# Review of a minibinder against Cellulomonas YjbR

A loop tryptophan was the landmark of this site on YjbR from Cellulomonas, in a surface that also carried arginines, histidines and a patch of phenylalanine and leucine. The binder, a 79-residue miniprotein, met it mainly through helices 1 and 3. None of these binders was made or assayed, and all structures and outcomes were computed.

Target sequence: MDVDDVRRLALALPDVTERSSWGEPAWFHRRLVARMWDTHRLTVHVEDDGERRALAAQEPDVYSTTDHHRGTDLVLVDLRAADADLVRAHLAESWWWAAPDALRRRHAHLGPDASAGGSG

Starting design and first baseline: SEEIKEELRRLRRDARKAIRNARASNHSPRRKRIAIDAGNEILRRVKAALEIPDEAEQDRELDALNERFHEFFEGPPPD

Mutant 1. H70→M and P76→M replaced a helix 3 histidine, which hydrogen-bonded to target S21 and lay against F28 and L32, and a loop proline resting on target W22. The mutant underperformed badly in silico. Both methionines kept the packing, but the S21 hydrogen bond disappeared, as did the salt bridge from binder E74 to target R31. These polar losses may have mattered, though neither substitution was tried alone.

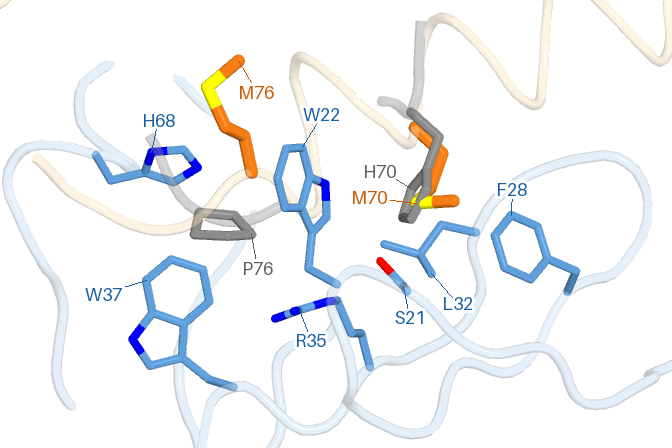
H70→M and P76→M near target S21, W22, F28 and L32, with old side chains gray, new ones orange and target residues blue. Only one of the repeated predictions is pictured each time, with dashes for its possible hydrogen bonds; the text goes by what most predictions agree on, which may be fewer bonds.

Mutant 2. E74→D shortened a helix 3 glutamate that paired with target R31 and leaned on L32. The modelled interaction got weaker. Aspartate still touched L32 but formed no salt bridge. Since the charge was unchanged, the position probably needed glutamate's extra reach.

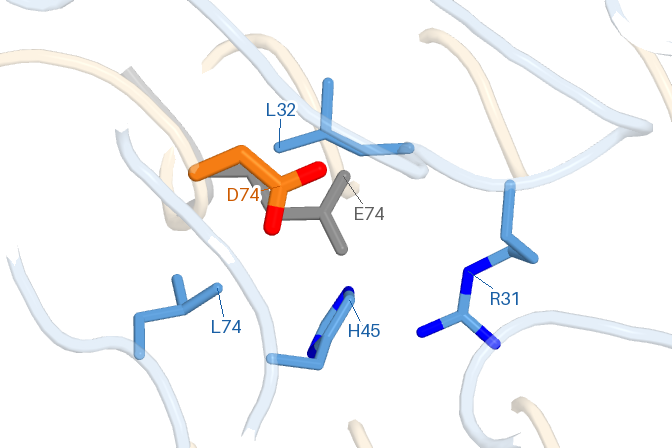
E74→D with target R31, L32, H45 and L74.

Mutant 3. D63→E lengthened a helix 3 acid paired with target R30, while H70→I replaced the histidine contacting target S21, F28 and L32. This mutant was predicted to bind worse. Binder E63 found no lasting partner, and I70 retained only F28. Isoleucine has no side-chain hydrogen bonding and glutamate may have overshot the arginine, so either could have been responsible.

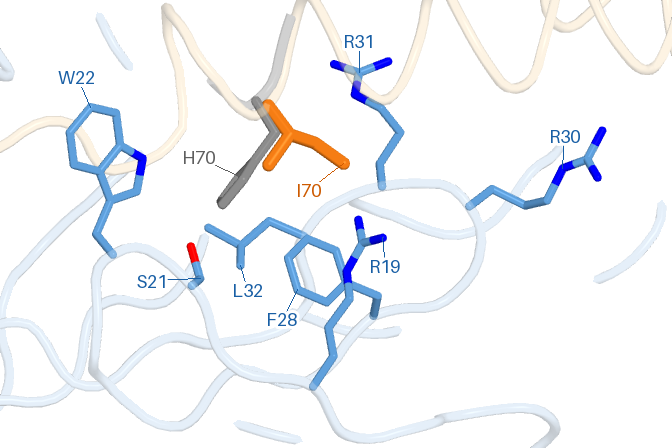
H70→I with target S21, F28, L32 and their neighbours.

Mutant 4. E71→R reversed the charge of a helix 3 residue lying against target W22. Predicted binding was about the same. Arginine also rested on the tryptophan, suggesting that this contact used the hydrocarbon stem common to both side chains.

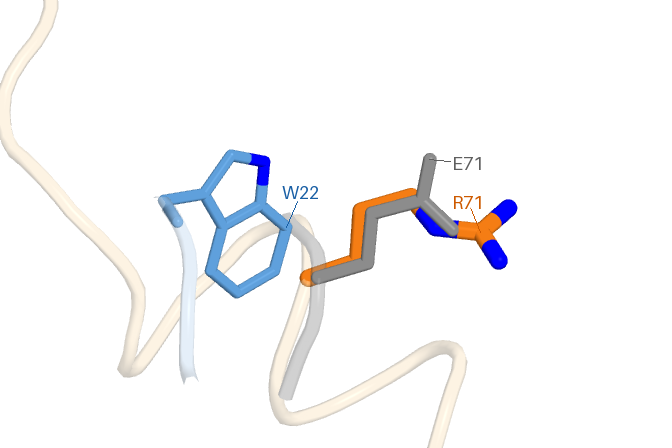
E71→R beside target W22.

Mutant 5. R31→I changed the binder's own R31, a helix 2 residue without a stable target contact, and E67→R replaced a helix 3 acid paired with target R19. The mutant outperformed the baseline in silico and took its place. Binder I31 stayed off the target, while R67 only grazed R19. The contacts did not explain the gain, which could not be assigned to either substitution.

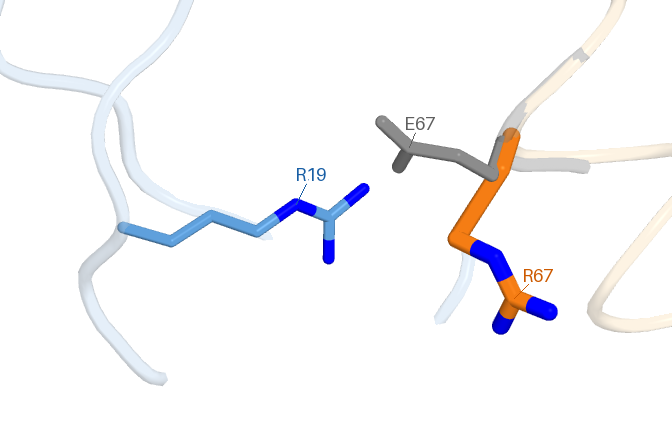
E67→R beside target R19.

Mutant 6. H70→M and E74→M replaced the binder's hydrogen-bond partner for target S21 and an acid paired with target R31, both of which also touched target L32. The result was expected to be a far weaker binder. No reliable bound arrangement emerged, so new contacts could not be read. Removing two polar groups from one helix face may have left too little to orient it.

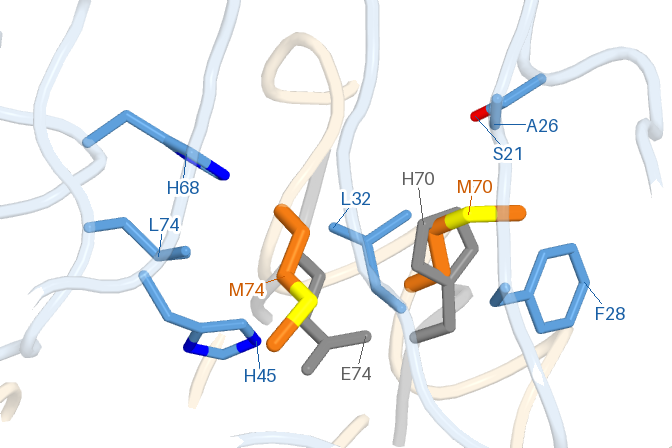
H70→M and E74→M with target S21, F28, L32 and H45.

Mutant 7. A24→Q enlarged a helix 1 alanine that brushed target R70, and E74→L replaced the glutamate contacting target R31 and L32. The modelled interaction got much weaker. Binder Q24 made no persistent contact, while the new leucine met target L32 and L74 and formed a backbone hydrogen bond to H69. Target R31 lost its salt bridges to binder positions 14 and 74, gaining one to E7. The added hydrophobic contact apparently did not compensate.

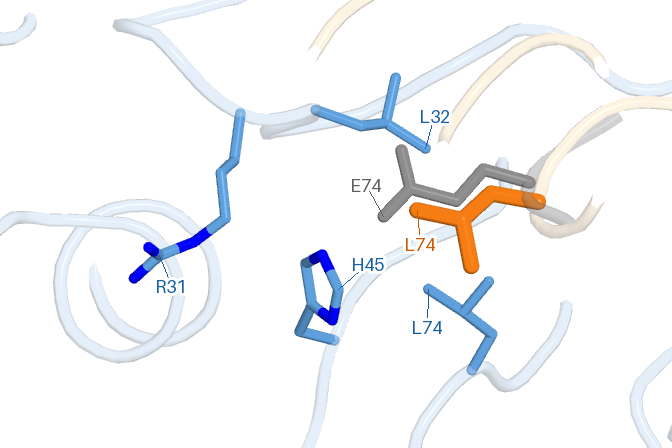
E74→L with target R31, L32, H45 and L74.

Mutant 8. N21→Q lengthened a helix 1 residue that hydrogen-bonded to the backbone of target R70 and touched G71, while F69→E replaced a helix 3 ring scarcely reaching target R31. In silico, the pair underperformed by a wide margin. Binder Q21 lost contact, and E69 paired with R31 as binder N66 and E74 let go of it. The lost backbone bond or the rearrangement around R31 could each have contributed.

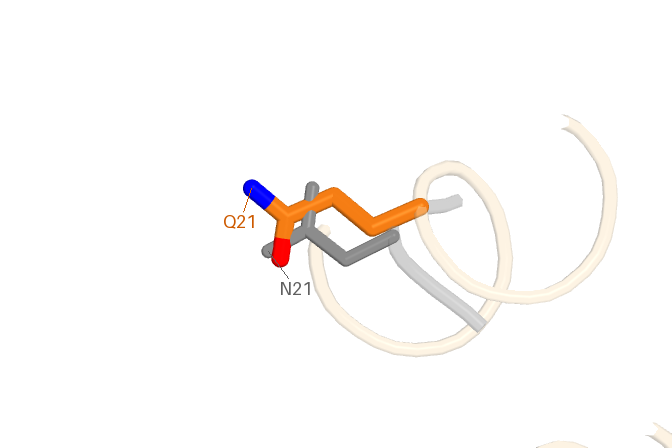
N21→Q, with the old binder overlaid on the new pose and no target residue near enough to draw.

Mutant 9. E6→K reversed a helix 1 charge near the similarly charged target D101, and N66→A trimmed a helix 3 residue lying on target R31. This mutant was predicted to bind better and became the baseline. Binder A66 settled against target R30, while K6 sat near target R105, another like charge. Relief of the repulsion from D101 was a plausible but unisolated cause. Binder E74 lost its salt bridge to target R31, so that pairing seemed dispensable here.

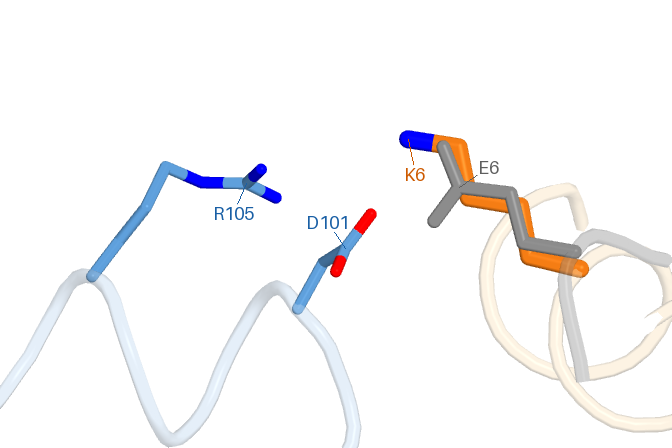
E6→K with target D101 and R105.

Mutant 10. A35→L enlarged a helix 2 alanine that had no regular contact with the target. The modelled interaction got stronger, and the substitution was carried forward. Leucine reached target H68, which also gained packing and a hydrogen bond from binder H27 and exchanged a backbone hydrogen bond with binder G75 for one with F72. The larger hydrophobic side chain probably filled a gap and helped enclose the histidine.

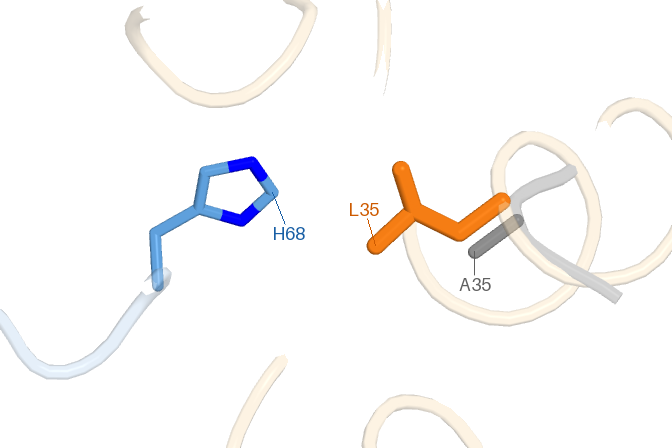
A35→L beside target H68.

Mutant 11. R10→S removed a helix 1 arginine that hydrogen-bonded to the backbone of target A98 but sat near the positive target R31. The mutant performed much like the baseline in silico. Serine hardly touched R31, and binder E7 and E74 gained salt bridges to target R30 and R31 respectively, while binder K6 lost one to target D101. Gains and losses may have cancelled.

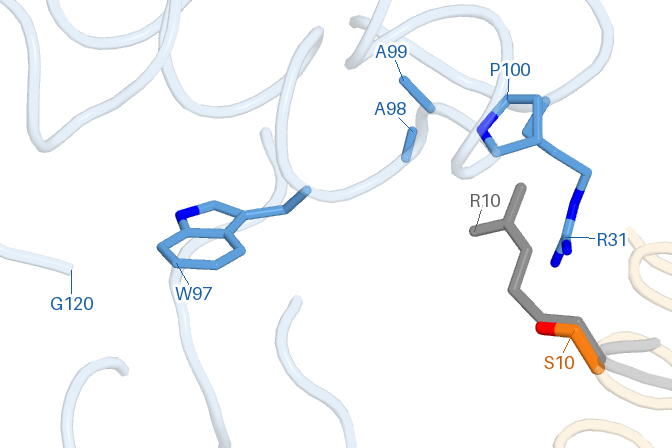
R10→S with target R31, W97, A98, A99 and P100.

Mutant 12. A66→Q and P77→T changed the alanine against target R30 and a loop proline against target H68. Expected binding held roughly level. Glutamine hydrogen-bonded to R30, whereas threonine only skimmed H68 and binder L62 came off R30. The new polar contact perhaps offset the lost packing.

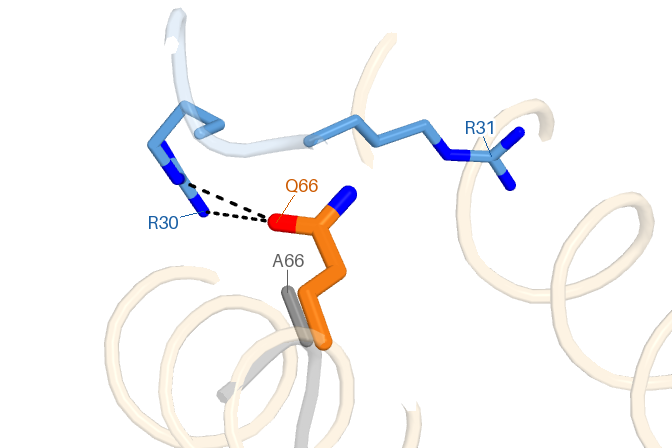
A66→Q with target R30 and R31.

Mutant 13. D63→P replaced a helix 3 aspartate salt-bridged to target R30. A weaker binder was predicted. Proline made only glancing contact with R30, which also lost binder A66 and paired with binder E7. The missing acid was a likely cause, perhaps compounded by proline's tendency to disrupt helices.

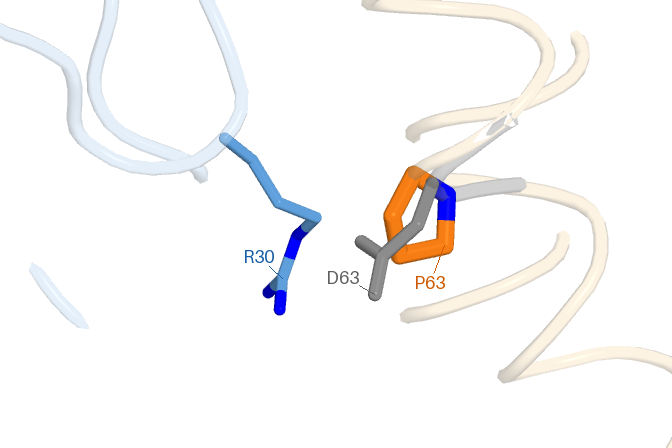
D63→P beside target R30.

Mutant 14. F72→W changed a residue whose backbone bonded to target H68, and E74→W replaced the glutamate, which by then touched target L32 and L74 and made a backbone bond to H69. The mutant underperformed in silico. Both backbone bonds survived and binder W74 added contacts with target R31 and H45, but binder H70 lost its packing against target S21. The bulky rings may have shifted that histidine, or the acid may have been missed.

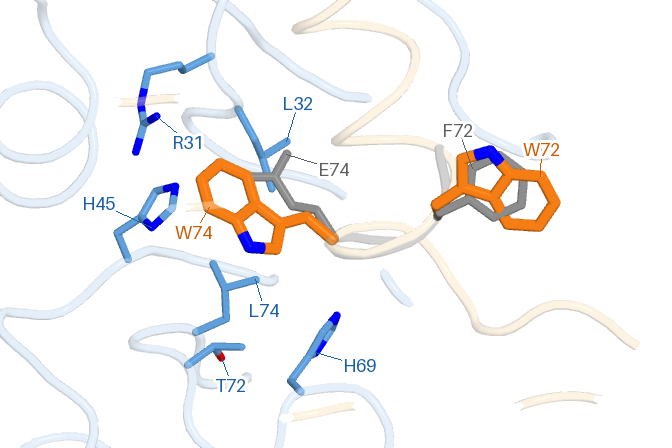
F72→W and E74→W with target R31, L32, H45 and H69.

Mutant 15. F69→L reduced the helix 3 side chain at the fringe of target R31. The modelled interaction was essentially unchanged. Leucine remained just as marginal, and binder E74 regained its salt bridge to R31 without evident benefit. The aromatic ring appeared unnecessary when another hydrophobic group replaced it.

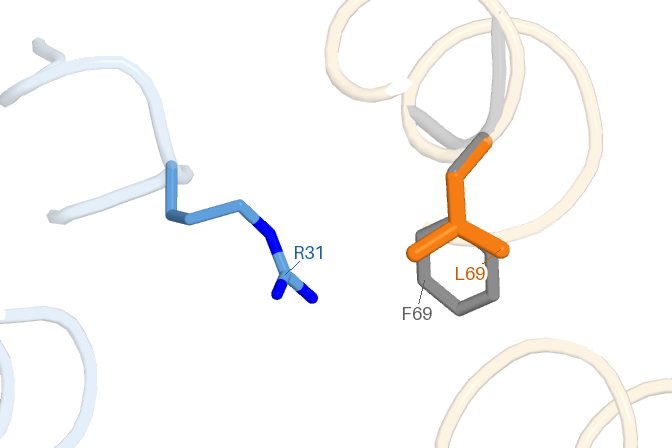
F69→L beside target R31.

Mutant 16. R67→Q neutralized a helix 3 arginine that lay against target R19 despite their shared charge. The mutant was predicted to bind about equally well. Glutamine scarcely reached R19, and binder E71 lost its packing on target W22. Reduced repulsion may have balanced reduced contact.

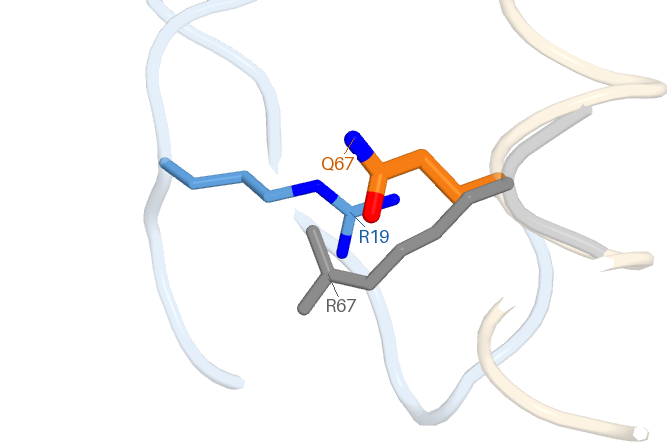
R67→Q beside target R19.

Mutant 17. A24→E and A66→L enlarged two alanines, the first grazing target R70 and the second resting on target R30. Computed binding stayed close to the baseline. The glutamate still only grazed R70, while leucine turned to target R31, whose salt bridge passed from binder D14 to E7. Contacts seemed to have been redistributed without net gain.

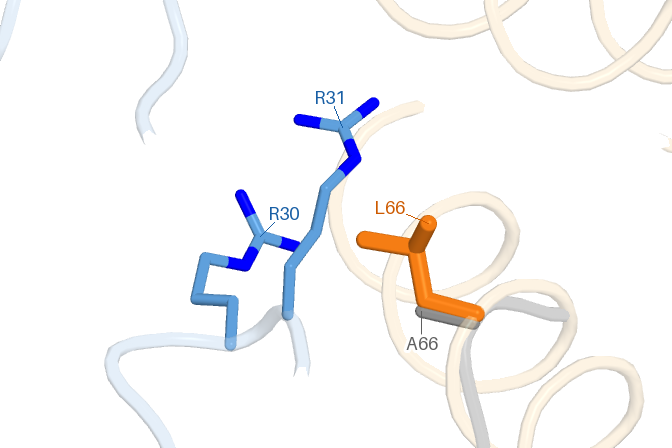
A66→L with target R30 and R31.

Mutant 18. E3→Q removed the charge from a helix 1 residue that touched target A102 and paired with R105. This made no appreciable difference in silico. Glutamine kept the A102 contact, but the salt bridge went, along with that between binder K6 and target D101. These charge pairs probably contributed little, or a new one between binder E7 and target R30 compensated.

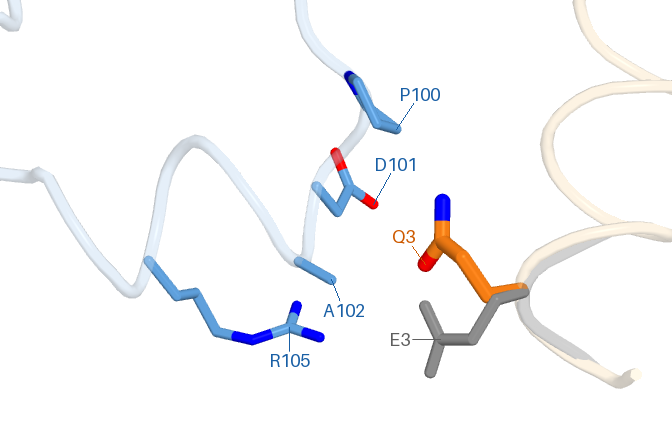
E3→Q with target P100, D101, A102 and R105.

Mutant 19. A66→W and E74→R replaced the alanine on target R30 and the glutamate contacting target L32, H69 and L74. The mutant was expected to be a much weaker binder. Tryptophan spanned target R30 and R31, while arginine kept both leucine contacts but lost the backbone bond to H69. A positive charge near target R31 was plausibly unfavorable, although the tryptophan's bulk could also have contributed.

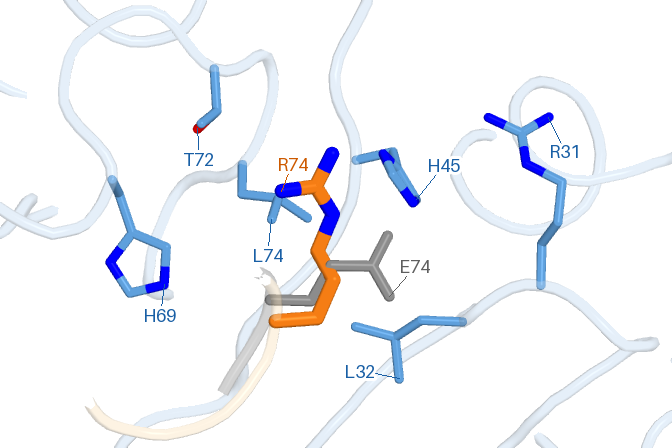
E74→R with target R31, L32, H69 and L74.

The best design was mutant 10, which carried E6→K, R31→I, A35→L, N66→A and E67→R. It was predicted to bind far better than the start, with a confidently modelled interface.

Final sequence: SEEIKKELRRLRRDARKAIRNARASNHSPRIKRILIDAGNEILRRVKAALEIPDEAEQDRELDALARRFHEFFEGPPPD

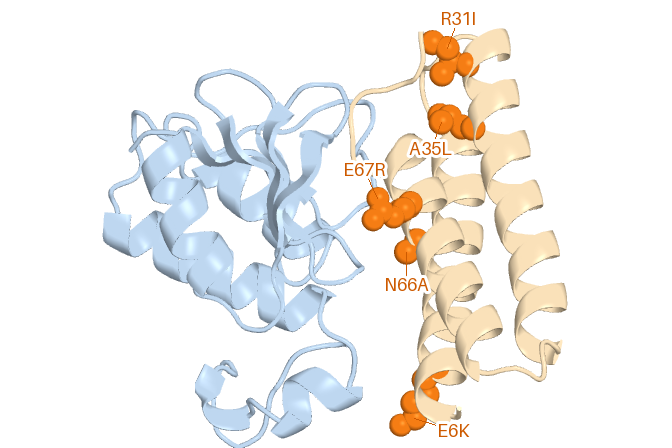
The whole final complex, with the target pale blue, the binder pale orange and side chains differing from the start as orange spheres.

The predictions favored keeping three binder residues on helix 3: H70 to hydrogen-bond with target S21 while covering F28 and L32, D63 to pair with target R30, and E74 beside target R31 and L32. Every mutant that altered one of them underperformed in silico, although H70 was never changed alone and the value of E74 did not track its salt bridge. The one isolated gain came from leucine at binder position 35, against target H68. Binder K6 with A66, and I31 with R67, were favored only as pairs, while positions 3, 10 and 71 each tolerated a substitution. The predictions argued against proline at binder position 63, hydrophobic replacements for H70, and shorter, hydrophobic or positive side chains at position 74.